# Mutations in a minibinder against Flaviflexus uridine kinase

The target is uridine kinase from Flaviflexus.

Target sequence: MKRTLANRIADLAPRPAIVTIDGLSGAGKTFLGEALVRELAAGGLHSLLLEVELWAHGWSDLTGAVDRVRRVVADLQEGSATTRTWNWWTESEEPPIVLHPRPVIIVVGCGAGQIPSHLSIWIDADEELRASRVSARDPYDWSEHWDEWARQEQRLLTQWDARAQADVRLTASPSGDLTASCEKSLGE

Starting binder sequence: EAERNKRISRRFFEKMDPEDSKFIKAHARMLGFTDEELDEIIALAVERGLSTMQEVLALLREKSAAR

The two are predicted to dock like this:
């Protein structure tokens, strides 16, 4: 599955090719994104991986993070982007960084599917599996904010049903195996 | 001094919790570095005796600008 996706991404035009990976918290988006970066690099295509959460100014700012990443992607399509990520521990922005485009830009995170793309991916994962991945975080720092974050996830899906609109819909197993969960666009 | 700073730097990376490690990796991926390039940058960070998140992220920015 991951090699099949990487091959499809390698055939996308124009470049930079924008790929989004969306899904609820704990679905395995970053794991898939990292695997695709490695598969593409093995085939000679360099990529950027942008994690939406790096632009969220705290637990109530998921929508703001999506808006900031949308701008970063738009700027990368025009040359370069200057941006500042958020340090969640100091609750402040990092110094500015300059990003330069690569042939592929992969955006991972809740709400990534709202960003215009050449290929949109949604990952479904079993509710119990997602919950176990989320609960592995520090319960004092994360648990009191879980409901607020989940509410924003649902608000984003109300604005744009990224799952229904995805070009590719995948289901993750506990082992990390991915299978196609719908017949839309995937072929086969 | 220099050797002591390298020892402190190695300990910083060895003791780094998973969330700090993910934060560094997320920035490296955003800047387009491969896993191999990141390993090289971390080795350079240790050689320079860097032992704070701010210093490591600054090195990533430096290497990105030099490309």

All structures and outcomes here are computed, and none rests on a binding measurement.

## Met30→Tyr, Leu31→Ile, Leu57→Ile

In the starting design, the initial reference, binder Met30 shares a backbone hydrogen bond with target Leu49 and nestles among Leu50, Trp55, Thr85, Ile97 and Leu99. Binder Leu31 contacts target Leu99, and binder Leu57 grazes target Glu94. Against the reference, the computed outcome is strongly negative for binding. No reliable pose emerges. Tyrosine may be too bulky for the methionine site, although its effect is not isolated.

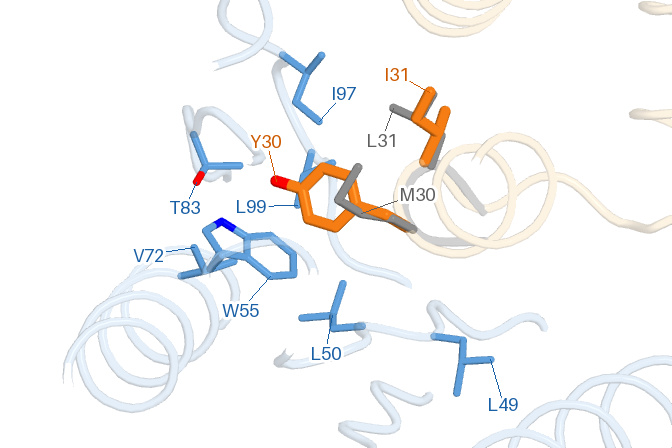
Met30→Tyr and Leu31→Ile overlaid on the reference pose, with old side chains gray, new ones orange and target residues, including Trp55 and Leu99, blue. Only one of the repeated predictions is pictured each time, with dashes for its possible hydrogen bonds; the discussion ignores those that don't recur across predictions.

## Phe23→Ile, Lys25→Arg, Met30→Leu

On binder helix 2, Met30 occupies its hydrophobic site, Lys25 has no stable partner, and Phe23 lies against target Leu54, Asn87 and Trp89. The variant is predicted to engage the target far less strongly than the reference. It cannot be placed with confidence, suggesting that shape matters as well as hydrophobicity.

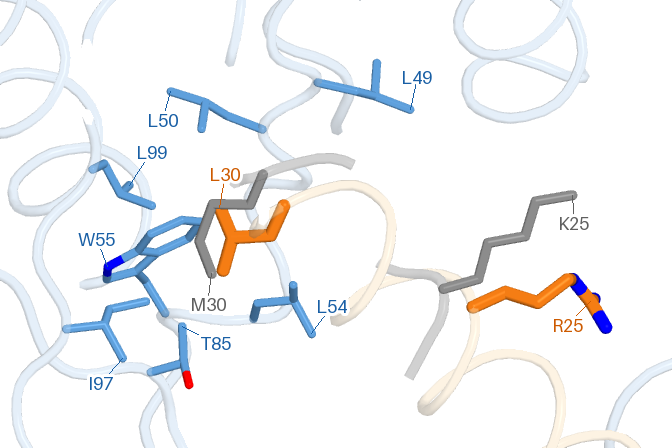
Met30→Leu and Lys25→Arg, with target Leu50, Leu54 and Trp55.

## Asp20→Gln

Binder Asp20, on helix 2, only brushes target Trp89. The prediction is an improvement, and the variant becomes the reference. Gln20 packs against Trp89, probably because a longer, neutral side chain suits the indole ring better. Binder Leu31 loses contact with target Leu99.

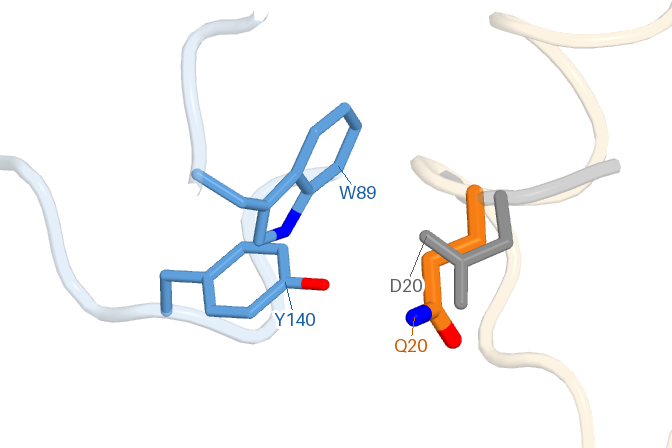
Asp20→Gln, with target Trp89 and Tyr140.

## Arg29→Ile, Gly32→Tyr, Arg61→Leu

Binder Arg29 forms a salt bridge with target Glu34 and a backbone hydrogen bond with Leu49, near positively charged Arg38. Binder loop residue Gly32 skims target Ser47, Leu48 and Arg102, while Arg61, on binder helix 4, rests on target Pro95 and Ile97. The computed effect on binding is sharply negative.

Tyr32 reaches target His100 and Arg102, but Ile29 hardly touches target Leu49, and Leu61 keeps only target Ile97. Binder positions 29 and 30 both lose their backbone hydrogen bonds to the target, a plausible cause.

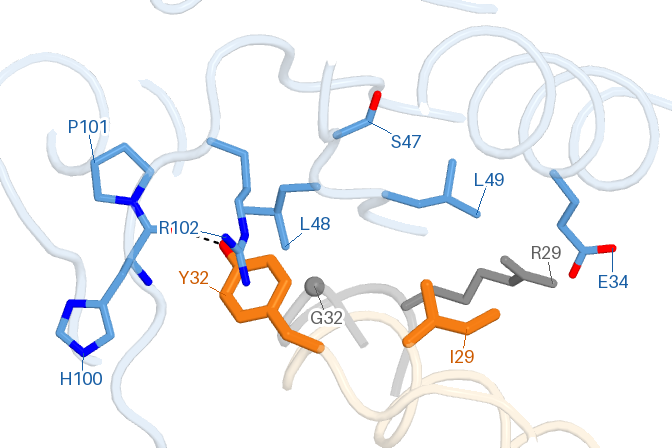
Arg29→Ile and Gly32→Tyr, with target Glu34, Leu49 and His100.

## Glu19→Ala

Binder Glu19, on helix 2, leans on target Trp89. The variant is modelled to bind about as strongly as the reference, which is retained. Alanine preserves the contact, so the carboxylate appears dispensable.

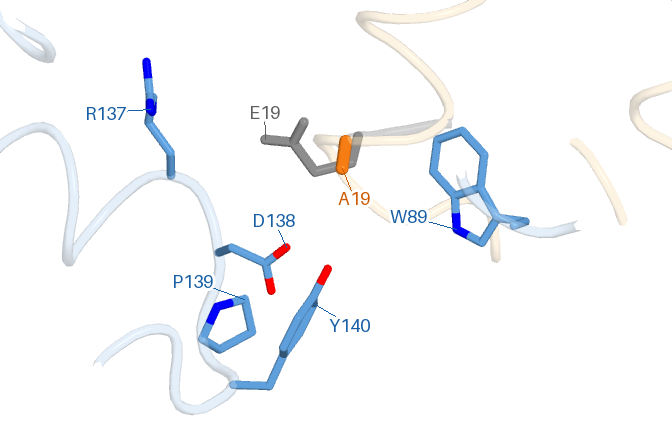
Glu19→Ala, with target Trp89 and Arg137.

## Glu19→Thr, Gln20→Asn, Gly32→Asp

Binder Glu19 and Gln20 both contact target Trp89, and binder Gly32 lies near target Arg102. This combination is a predicted setback. Asp32 gains a hydrogen bond to target His46 and a salt bridge with Arg102. However, Thr19 shifts to target Pro139 and Tyr140, Asn20 scarcely reaches Trp89, and binder Met30 loses target Leu99. The lost packing may outweigh the polar gains.

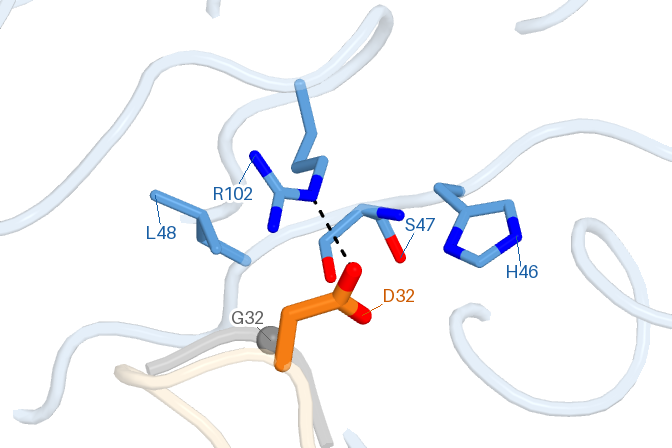
Gly32→Asp, with target His46 and Arg102.

## Lys22→Phe

Binder Lys22, on helix 2, sits near the like charge of target Arg137. Computed binding is essentially flat, and the reference stands. Phe22 contacts target Glu51, Glu53 and Arg137, but these charged groups probably offer an aromatic ring little net benefit.

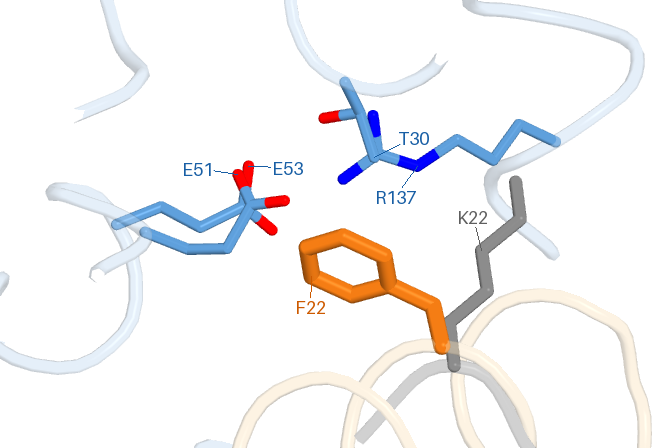
Lys22→Phe, with target Glu51, Glu53 and Arg137.

## Lys22→Ile, Met30→Phe, Arg61→Asn

In the binder, Lys22 neighbours target Arg137, Met30 fills the site beside target Trp55, and Arg61 covers target Pro95 and Ile97. Predicted engagement is far weaker than for the reference. No dependable pose results. Position 30 may need methionine's flexible, unbranched chain, though the other mutations could also be responsible.

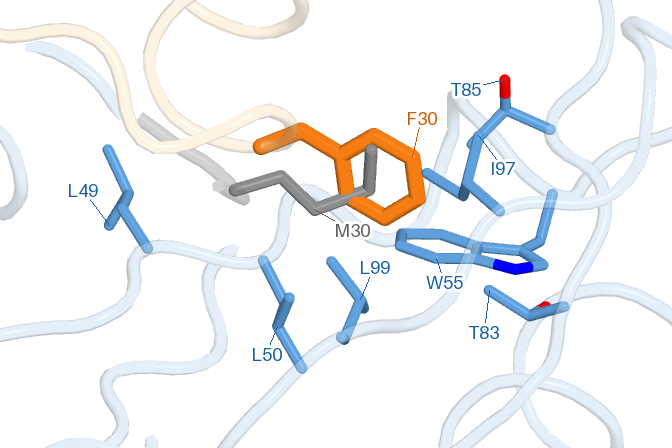
Met30→Phe, with target Leu50, Trp55 and Ile97.

## Glu19→His

Binder Glu19 contacts target Trp89. The prediction amounts to a neutral change, which is not carried forward. His19 keeps that contact, adds target Arg137, Pro139, Tyr140 and Trp142, and hydrogen-bonds to the Arg137 backbone. The contacts do not explain the lack of gain.

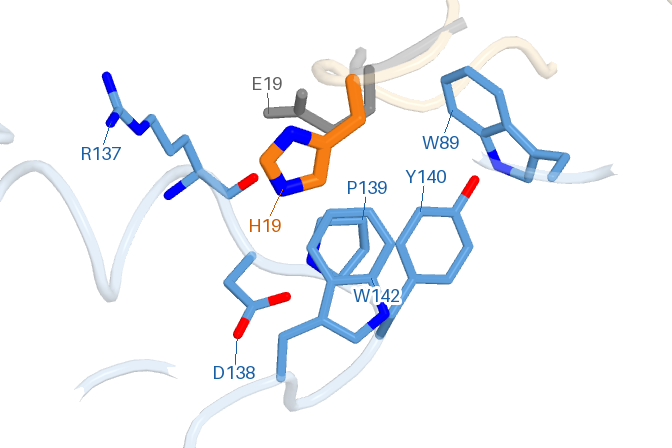
Glu19→His, with target Trp89, Arg137 and Trp142.

## Asp17→Trp, His27→Asn, Arg61→Met

Binder loop residue Asp17 has no persistent contact. Binder His27 packs against target Leu54 and Thr85, hydrogen-bonding to the latter, and binder Arg61 lies on target Pro95 and Ile97. The computed outcome is heavily negative for binding. Trp17 finds no partner, while Asn27 and Met61 make only glancing contacts. Weakened packing at either position, or the lost hydrogen bond, could explain the drop.

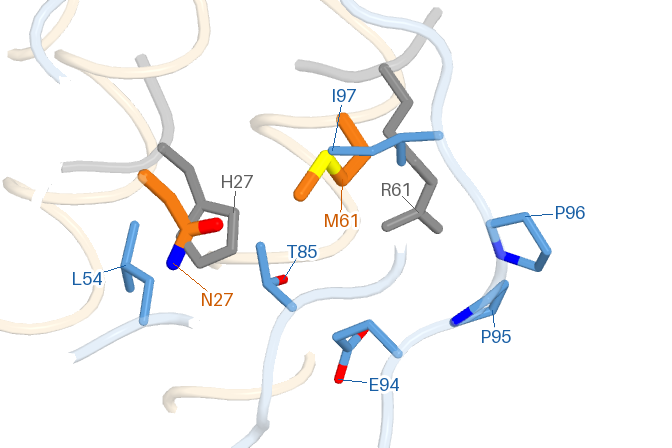
Arg61→Met and His27→Asn, with target Thr85, Pro95 and Ile97.

## Leu31→Ala

In the reference, binder Leu31 ends helix 2 against target Ile97. The variant is expected to bind less strongly. Ala31 merely grazes target Arg102, suggesting that a methyl group is too small to cover the hydrophobic strand surface.

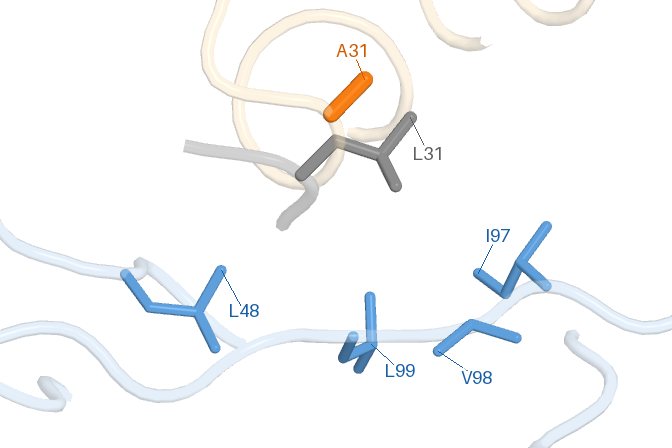
Leu31→Ala, with target Ile97 and Leu99.

## Leu31→Met, Glu36→Asp, Ser64→Asn

Binder Leu31 contacts target Ile97, Glu36 on binder helix 3 has no steady partner, and Ser64 on binder helix 4 brushes target Val98. The result is a predicted improvement, and this variant becomes the reference.

Met31 keeps the Ile97 contact, Asp36 remains unengaged, and Asn64 hydrogen-bonds to the Val98 backbone. Binder Asp35 also gains a salt bridge with target Arg38, and binder Met53 meets target Trp89. Asparagine's longer reach may help, but no mutation can be credited alone.

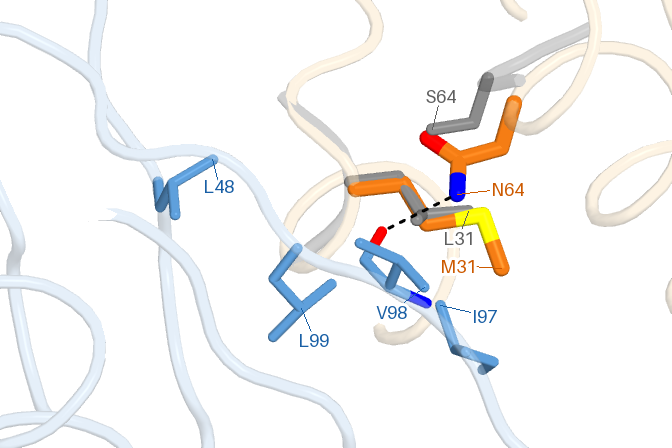
Leu31→Met and Ser64→Asn, with target Ile97 and Val98.

## Gln20→Asp, Phe23→Glu, Met31→Leu

Binder Gln20 contacts target Trp89, binder Phe23 spans target Leu54, Trp86 and Trp89, and binder Met31 meets target Ile97. Computed binding falls far below the reference. Asp20 disengages, Glu23 and Leu31 touch only lightly, and binder Ala26 and His27 lose target Leu54. Since the other mutations restore starting residues, the charge of Glu23 on a nonpolar patch is the main suspect.

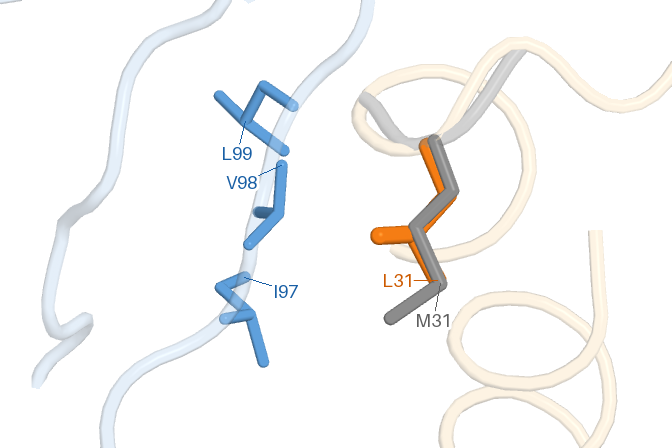
Met31→Leu, with target Ile97, Val98 and Leu99.

## Glu19→Arg, Leu57→Asp, Arg61→Ser

Binder Glu19 contacts target Trp89 and Arg137. Binder Leu57 grazes target Glu94, with which binder Arg61 forms a salt bridge while covering target Pro95 and Ile97. The variant is predicted to hold the target much less strongly than the reference.

Arg19 contacts target Trp89 and Tyr140. Ser61 loses the salt bridge and most of the packing, and Asp57 brings a negative charge near Glu94. Both lost contact and repulsion may contribute.

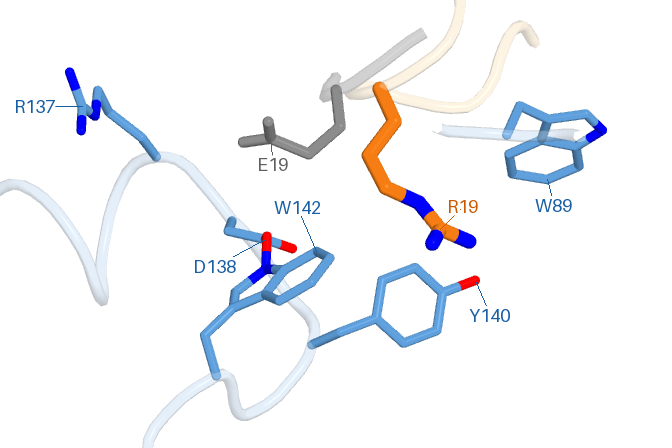
Glu19→Arg, with target Trp89, Arg137 and Tyr140.

## Lys22→Arg

Binder Lys22 has no lasting target contact in this reference. The modelled change is roughly neutral and is not kept. Arg22 forms salt bridges with target Glu51 and Glu53, perhaps offset by desolvation and repulsion from target Arg137.

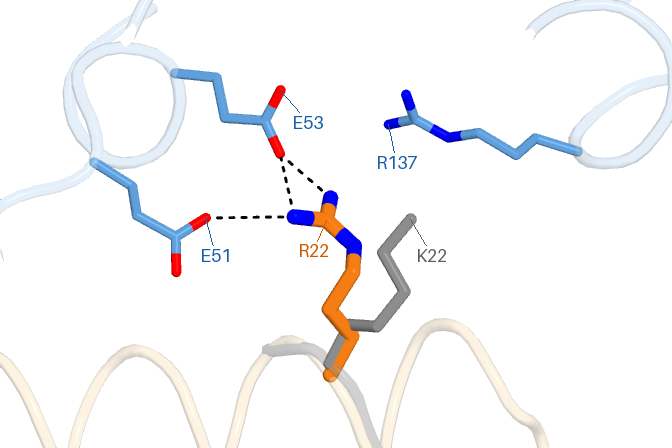
Lys22→Arg, with target Glu51, Glu53 and Arg137.

## Glu19→Gln, Met31→Lys, Asn64→Val

In the binder, Glu19 touches target Trp89 and Arg137, Met31 covers target Ile97, and Asn64 bonds to the target Val98 backbone. The computed effect on binding is strongly negative. No trustworthy pose is found. Plausibly, lysine puts charge on a hydrophobic surface, while valine cannot supply the side-chain hydrogen bond.

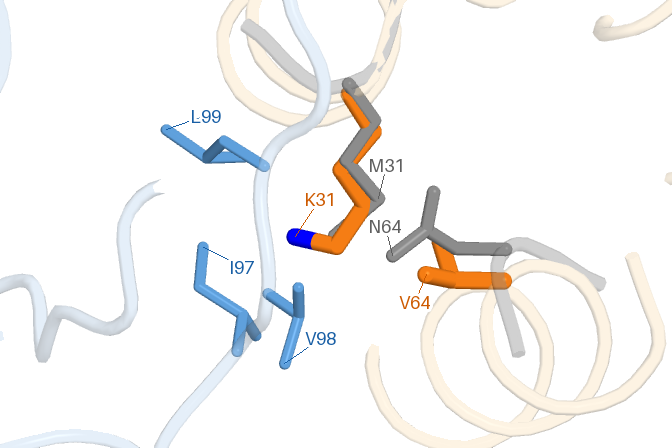
Met31→Lys and Asn64→Val, with target Ile97 and Val98.

## The resulting design and the target's preferences

The best design overall carries Asp20→Gln, Leu31→Met, Glu36→Asp and Ser64→Asn. It is predicted to bind far better than the starting design, with a confidently modelled interface.

Final binder sequence: EAERNKRISRRFFEKMDPEQSKFIKAHARMMGFTDDELDEIIALAVERGLSTMQEVLALLREKNAAR

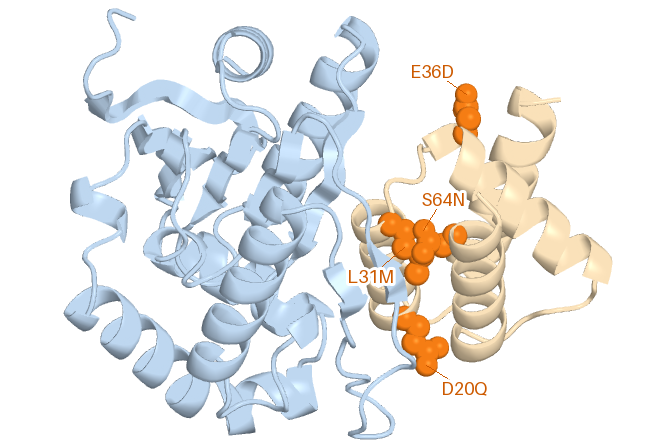
The final complex, with the target pale blue, the binder pale orange and mutated side chains as orange spheres.

The predictions favor a largely nonpolar face on binder helix 2: aromatic Phe23 against target Leu54, Trp86 and Trp89, flexible Met30 beside target Trp55, and a sizeable hydrophobic residue at position 31 over target Ile97. They also favor binder Gln20 against target Trp89, binder His27 bonded to target Thr85, and backbone bonds from binder positions 29 and 30 to target Leu49. On binder helix 4, they favor long, positive Arg61 across target Glu94, Pro95 and Ile97, and Asn64 reaching the target Val98 backbone. Of these preferences, only those at positions 20 and 31 have support from single mutations.

Added contacts from single mutations at binder positions 19 and 22 bring no clear predicted gain. The predictions argue against alanine at 31 and, from combined mutations, against rings or branching at 30, charge at 23 or 31, an acid at 57 and shorter side chains at 61.